Q: The target is a carboxymuconolactone decarboxylase family protein from Actinomycetota.

Target sequence: MARIELIDRKDGLAPGQARLFDWIVGSRGELVRPFQVLLHAPEQAEHIARLGHVVRFESGLDGADRELAILATGRAHGCDYVWDTHVDLARREGTSPEAIDHLDGEVGDLAPREAAILDMVGELCSVSSVSASTFARVESHLGTEGVVELSILVGYYTLLGYAMASFDACRTPSEE

Starting nanobody: EVQLVESGGGLVQAGGSLRLSCVASGIDISRQGFAWYRQPPGNERDWVATIASKYTMYADSVKGRFTVSRDNAKNTLYLQMNSLEPEDTATYYCWDLDTEIWGQGTLVTVSS

Here is the predicted structure of the unmutated complex.
């Protein structure tokens, strides 16, 4: 059970919060769970929501790479919500079944590109640094701008994960 | 000054089609995300569709029937509406994510 009331309706919101609710729906198609928490701090939520639009929908990262990194970041922080909401999207965007199986604890062969991305996400999430060899591998596949965008993506989903974890909101409603 | 002007609304029979246009001025539509909303009579505005540089999304109620697109040369957004139903009757608005400016709306009436 979450430690905060999840804002899932416009009823009773201040005009500025209601406008942001509509903005997030215009960007995401719905008011996604992280913002059901973050709307309690609407000024900061607005900046985070605008960043997230760029991260998810305006970046140069290939959809398969982006969704792989999202799943990996969610797993690194133990956030079931991120996995459950992105795993089918990752399949539709072309993330390989082998990479998804790998993240789910199964044995799966990774393409060199996938291994490089997962190594970078793992290094960022565990030790907050990226080795020279991992950097070179990721840059060879994604270019310099792609490495920057991947770094921001990992940071963004880490931020969302912390916000939800603080309020015990990372679990799906059907979990017991 | 940024303006969005919708057109193309009107009366159409159920099962018919309409194409709505939203002409933008003062902004470059190729750079940012835009959305279509609709307001049924006596109800609040509902999200319909979003177009950004690399994706489109649709509300479940219109998926498969509506298509959003843009023509950068004309600085114009489009909403192609097919297989229209009476429940699609609404004033349709385009909306710019960056400036949060609304158009003035165009009325679509779908008769049975």
């Amino acid at each position: 059970m979450a430690r905060i009331e999840l804002i899932d309706r416009k009823d009773g919101l201040a005009p500025g919060q209601a406008r942001l609710f509509d903005w997030i729906v215009g960007s995401r198609g719905e008011l996604v769970r992280p913002f059901q928490v973050l709307l309690h701090a609407p000024e900061q939520a607005e900046h985070i929501a605008r960043l997230g639009h760029v991260v998810r929908f305006e970046s140069g990262l290939d959809g398969a790479d982006r969704e792989l990194a999202i799943l990996a970041t969610g797993r690194a922080h133990g956030c079931d919500y991120v996995w459950d909401t992105h795993v089918d999207l990752a399949r539709r965007e072309g993330t390989s079944p082998e990479a998804i199986d790998h993240l789910d604890g199964e044995v799966g062969d990774l393409a060199p590109r996938e291994a490089a991305i997962l190594d970078m996400v793992g290094e960022l999430c565990s030790v907050s640094s990226v080795s020279a060899s991992t950097f070179a591998r990721v840059e060879s596949h994604l270019g310099t701008e792609g490495v920057v965008e991947l770094s921001i993506l990992v940071g963004y989903y880490t931020l969302l994960g912390y916000a939800m974890a603080s309020f015990d909101a990372c679990r799906t409603p059907s979990e017991e | 000054e940024v303006q969005l002007v919708e057109s193309g609304g009107g009366l159409v029979q159920a099962g018919g089609s309409l194409r709505l246009s939203c002409v933008a001025s003062g902004i470059d539509i190729s750079r940012q995300g835009f959305a279509w909303y609709r307001q049924p009579p006596g109800n609040e505005r509902d999200w319909v569709a979003t177009i950004a540089s690399k994706y489109t999304m649709y509300a479940d109620s219109v998926k498969g029937r509506f298509t959003v697109s843009r023509d950068n040369a004309k600085n114009t957004l489009y909403l192609q509406m097919n297989s229209l139903e009476p429940e699609d009757t609404a004033t349709y608005y385009c909306w710019d994510l960056d400036t949060e400016i609304w158009g003035q709306g165009t009325l679509v009436t779908v008769s049975s």

All structures and changes in binding here are predictions, not measurements.

What does T50→H, in the binder's CDR2, do?

A: The modelled interaction stays about the same. T50 hydrogen bonds to the backbone of target G26, whereas histidine bonds to the backbone of target S27 and rests against S27 and F57. Binder Y37 also gains contact with target V25 and G26. The exchange appears even, and T50 stays.

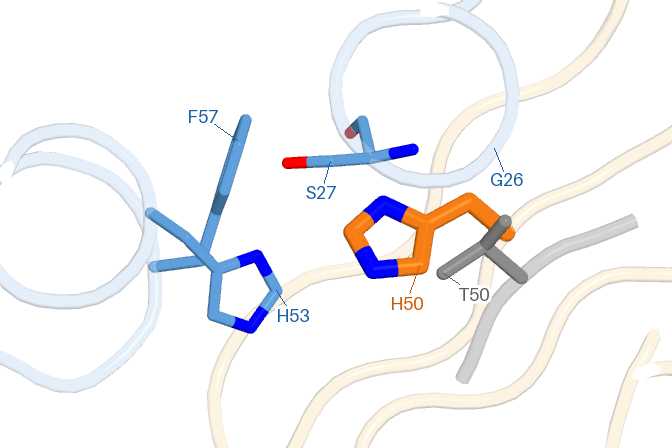
T50→H beside target G26, S27, H53 and F57, with the old side chain gray, the new one orange and target residues blue. Throughout, dashed lines are the polar contacts of just the one model drawn; the discussion ignores those that don't recur across predictions.

Q: What about S53→K, also in CDR2?

A: Predicted binding hardly changes, so the mutation is dropped. Serine's hydrogen bond to target E58 disappears and lysine finds no lasting partner, which suggests that bond is dispensable.

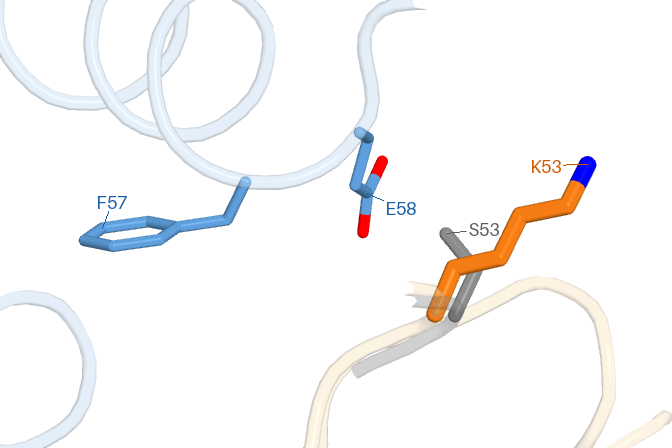
S53→K near target F57 and E58.

Q: And T50→V together with S53→R?

A: This candidate is expected to be a much weaker binder. Valine lacks the hydroxyl for bonding to target G26, and arginine is far longer than the serine beside target E58. With no reliable placement of the nanobody, though, neither mutation can be singled out.

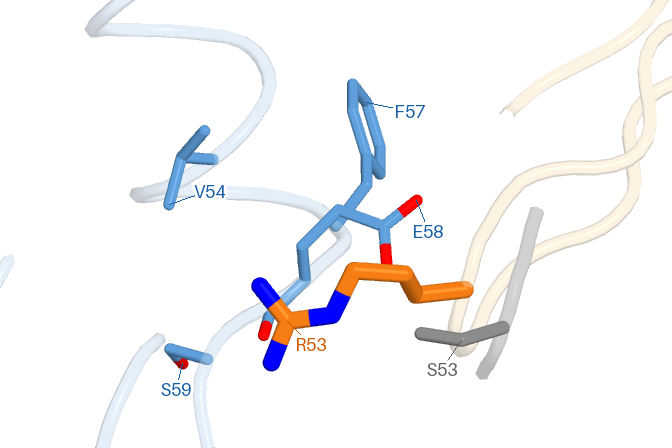
S53→R overlaid on the earlier design's pose, near target V54, F57, E58 and S59.

Q: How does G33→D in CDR1 fare alongside M57→V in CDR2?

A: The modelled interface deteriorates. Aspartate might be repelled by target E58, which binder G33 only grazes, and valine might not reach target R28 as methionine does. Both are guesses, since this candidate's binding position is uncertain.

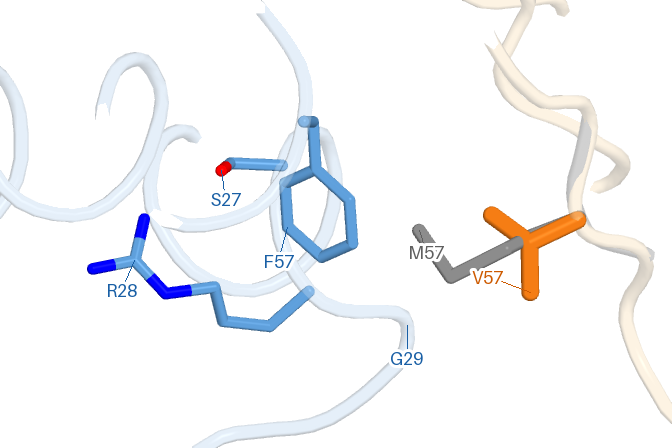
M57→V superimposed on the earlier design's pose, with target S27, R28, G29 and F57.

Q: In CDR3, what comes of W95→L with L97→M?

A: The modelled interaction gets much weaker. Both original residues lie against target W23, and L97 also meets target S27 and H53. Reshaping this hydrophobic pair may spoil the fit, but no dependable structure emerges to show how.

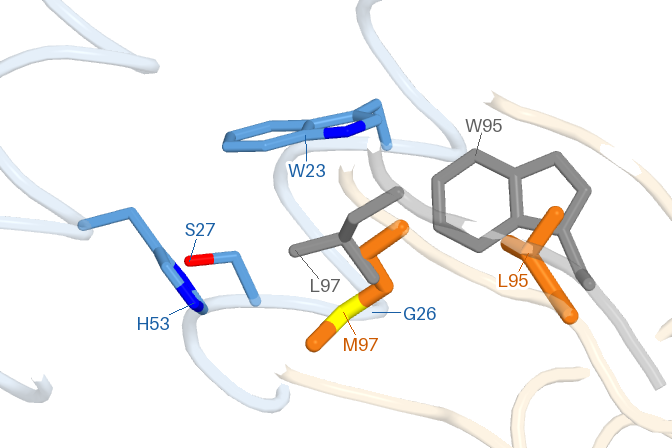
W95→L and L97→M with target W23, G26, S27 and H53.

Q: What happens with Y55→Q in CDR2?

A: The modelled interface is about as good as before. Glutamine gives up tyrosine's hydrogen bond to the backbone of target S27 but still touches target F57, which binder M57 now reaches too. The ring seems inessential here, though Y55 is retained.

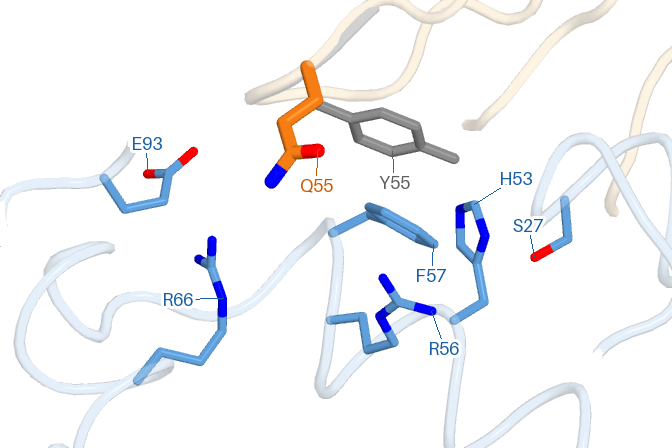
Y55→Q among target residues including S27, F57, R66 and E93.

Q: And D98→E in CDR3?

A: Expected binding is essentially unchanged. The longer glutamate forms a salt bridge with target R50, which aspartate only brushes, yet the new pairing brings no clear benefit. The starting nanobody remains the best design so far.

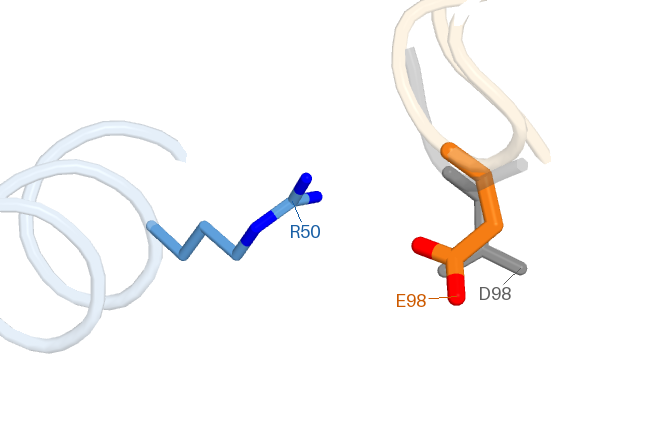
D98→E next to target R50.

Q: What does A52→V do in CDR2?

A: The modelled interface improves. Alanine scarcely reaches target H53, F57 and E58, while valine nestles against the rings of H53 and F57, probably filling spare room with its extra methyl groups. Binder Y55 also gains a hydrogen bond to target R66, and binder M57 meets target F57. This becomes the best design so far.

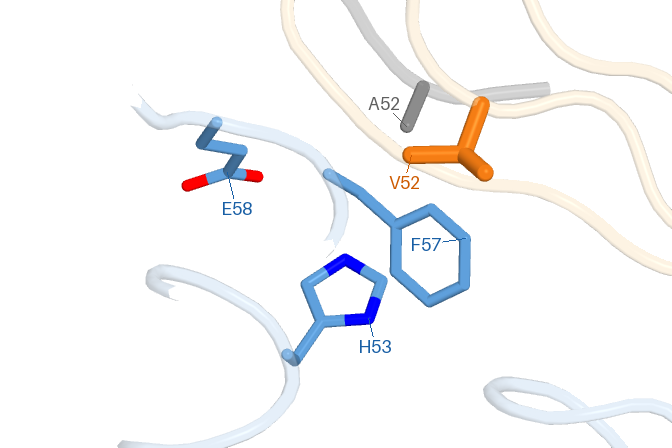
A52→V with target H53, F57 and E58.

Q: With V52 in place, how does S53→K fare?

A: The modelled interaction holds roughly steady. Serine now only skims target F57. Lysine lies against target E58 but forms no salt bridge despite their opposite charges, and S53 is kept.

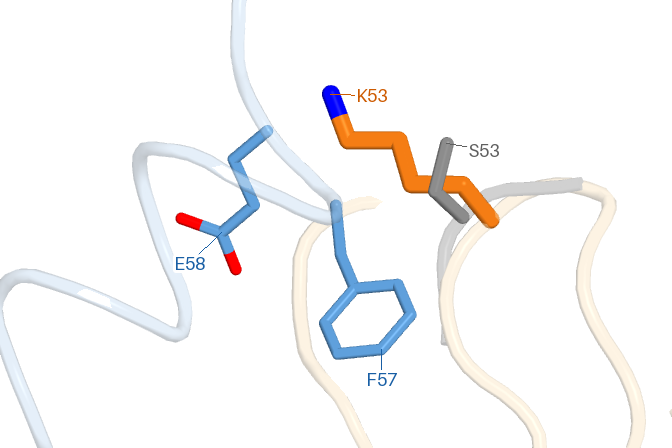
S53→K beside target F57 and E58.

Q: What about I29→V and F34→L together in CDR1?

A: This candidate is expected to be a stronger binder, and both mutations carry forward. Neither position holds a contact with the target, before or after. Elsewhere, the backbone of binder R45 gains a hydrogen bond to target K10, and binder T50 settles against target G26. The smaller side chains may adjust the nanobody's own packing, but their separate contributions are unknown.

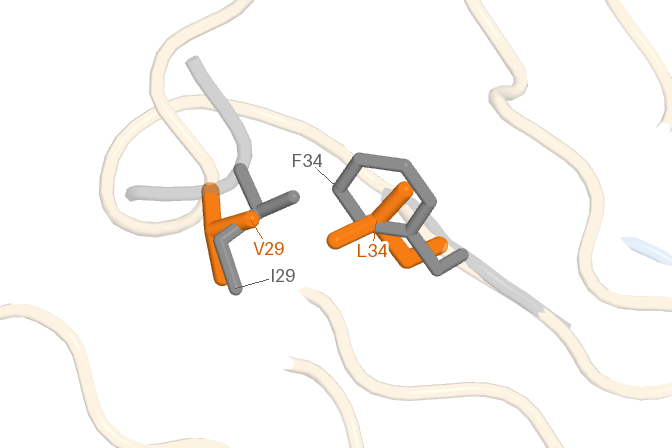
I29→V and F34→L, with no target residue near enough to draw.

Q: What follows from E100→Q in CDR3?

A: The modelled interface deteriorates sharply. Glutamate forms salt bridges with target R19 and R50. Glutamine, similar in size but neutral, keeps the contact with target W23 and loses the bridges. The negative charge therefore seems important, even with the target's acidic E46 nearby.

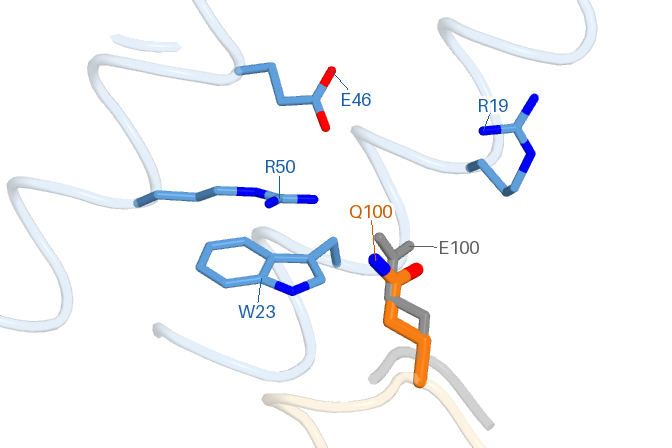
E100→Q amid target R19, W23, E46 and R50.

Q: And S53→D combined with L97→I?

A: The expected result is a far weaker binder. Aspartate could put negative charge near target E58, and isoleucine, branching closer to the backbone, might fit target W23, S27 and H53 less well than leucine. The complex is too uncertain to confirm either idea.

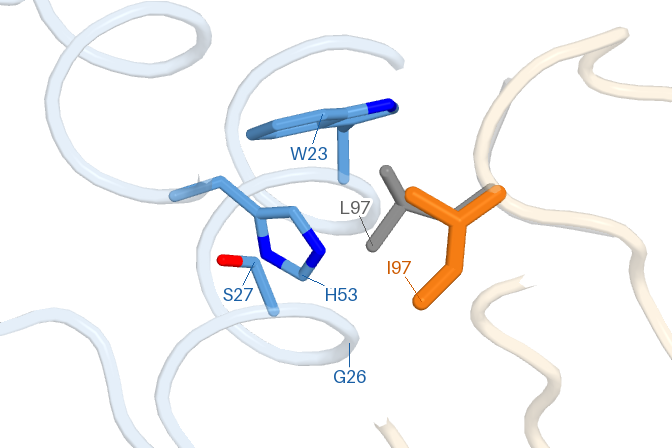
L97→I placed on the earlier design's pose, beside target W23, G26, S27 and H53.

Q: How does the binder respond to M57→F?

A: The modelled interaction gets weaker. Like methionine, the new ring touches the target's R28 and F57. It also reaches target G29, while binder W95 picks up target G26. These added contacts do not explain the decline, though a flexible chain may suit this spot better than a rigid ring. M57 stays.

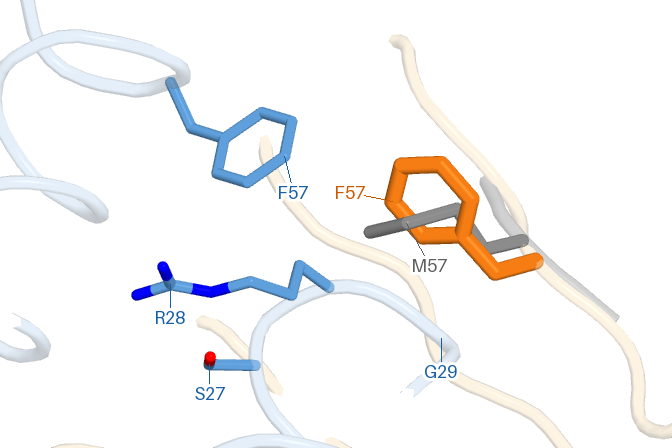
Binder M57→F near the target's S27, R28, G29 and F57.

Q: What about G33→S in CDR1?

A: The modelled interaction gets stronger, making this the best design so far. Glycine has no stable partner, whereas serine hydrogen bonds to target H53 and E58 and sits against H53. Binder W47 and W95 also gain contact with target G26 and D22, respectively. The gains apparently outweigh binder L97 losing touch with target S27 and H53, and binder D98 sitting near the like-charged target E58.

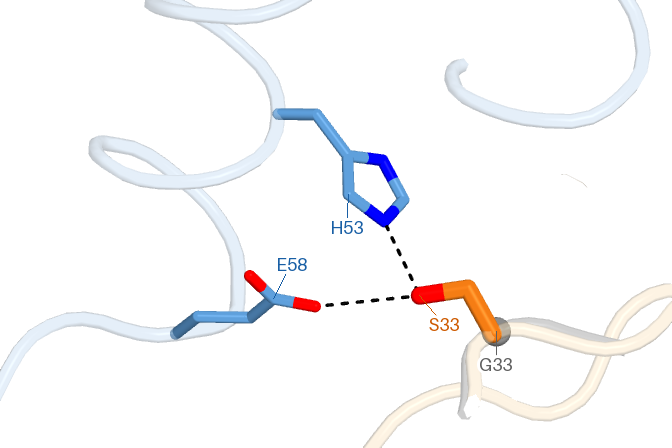
G33→S with target H53 and E58.

Q: What do M57→L and L97→A do together?

A: The modelled interface deteriorates greatly, so neither is kept. Leucine at 57 retains target R28 but loses target F57. Alanine at 97 keeps its backbone hydrogen bond and contact with target W23 but loses target G26. Hydrogen bonds from binder S33 to target H53 and from binder R45 to target K10 also vanish. This suggests a wider shift that cannot be pinned on one mutation.

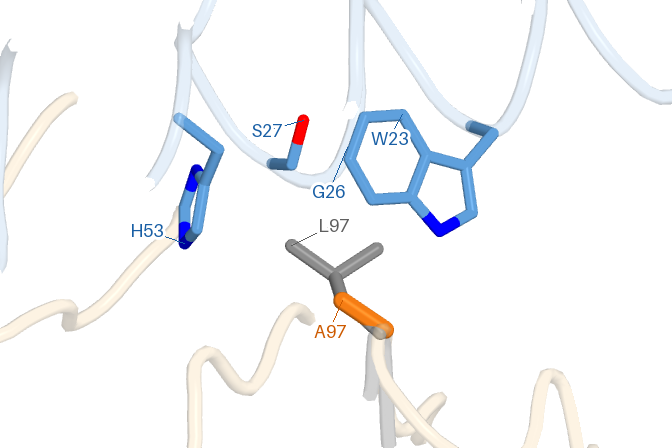
L97→A with target W23, G26, S27 and H53.

Q: Which design comes out best overall?

A: The one carrying I29→V, G33→S, F34→L and A52→V. It is expected to be a much stronger binder than the starting nanobody, and its interface is predicted with confidence.

Final sequence: EVQLVESGGGLVQAGGSLRLSCVASGIDVSRQSLAWYRQPPGNERDWVATIVSKYTMYADSVKGRFTVSRDNAKNTLYLQMNSLEPEDTATYYCWDLDTEIWGQGTLVTVSS

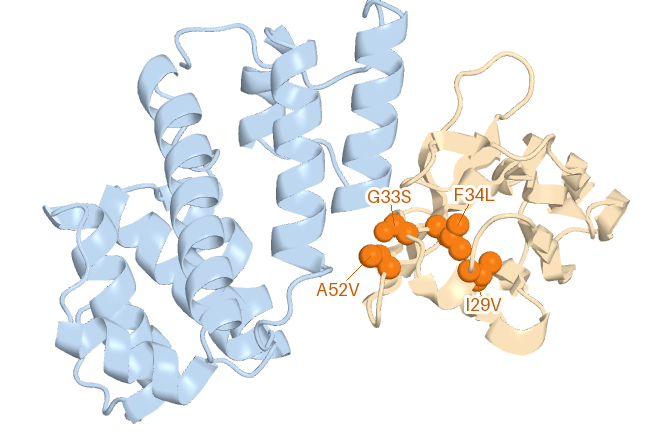
The whole final complex, with the target pale blue, the binder pale orange and the mutated side chains as orange spheres.

Q: What does this target want from a binder?

A: The predictions favor modest additions of bulk facing target H53, F57 and E58: a small hydrogen-bonding serine at binder position 33 and a compact hydrophobic valine at 52. Away from the interface, they favor V29 and L34 as a pair.

In CDR3, they favor a negative charge at 100 for target R19 and R50, and hydrophobic W95 and L97 against target W23, although those two are only changed in combinations. At binder position 57, methionine against target R28 and F57 fares best among the candidates. Framework Y37, E44, R45 and W47 contact target K10 and the stretch from D22 to G29, but no alternatives are tried there.

The predictions argue against neutralizing E100 or putting phenylalanine at 57, and every combination that replaces L97 fares much worse. Extra contacts alone, as with H50 or E98, do not ensure stronger predicted binding.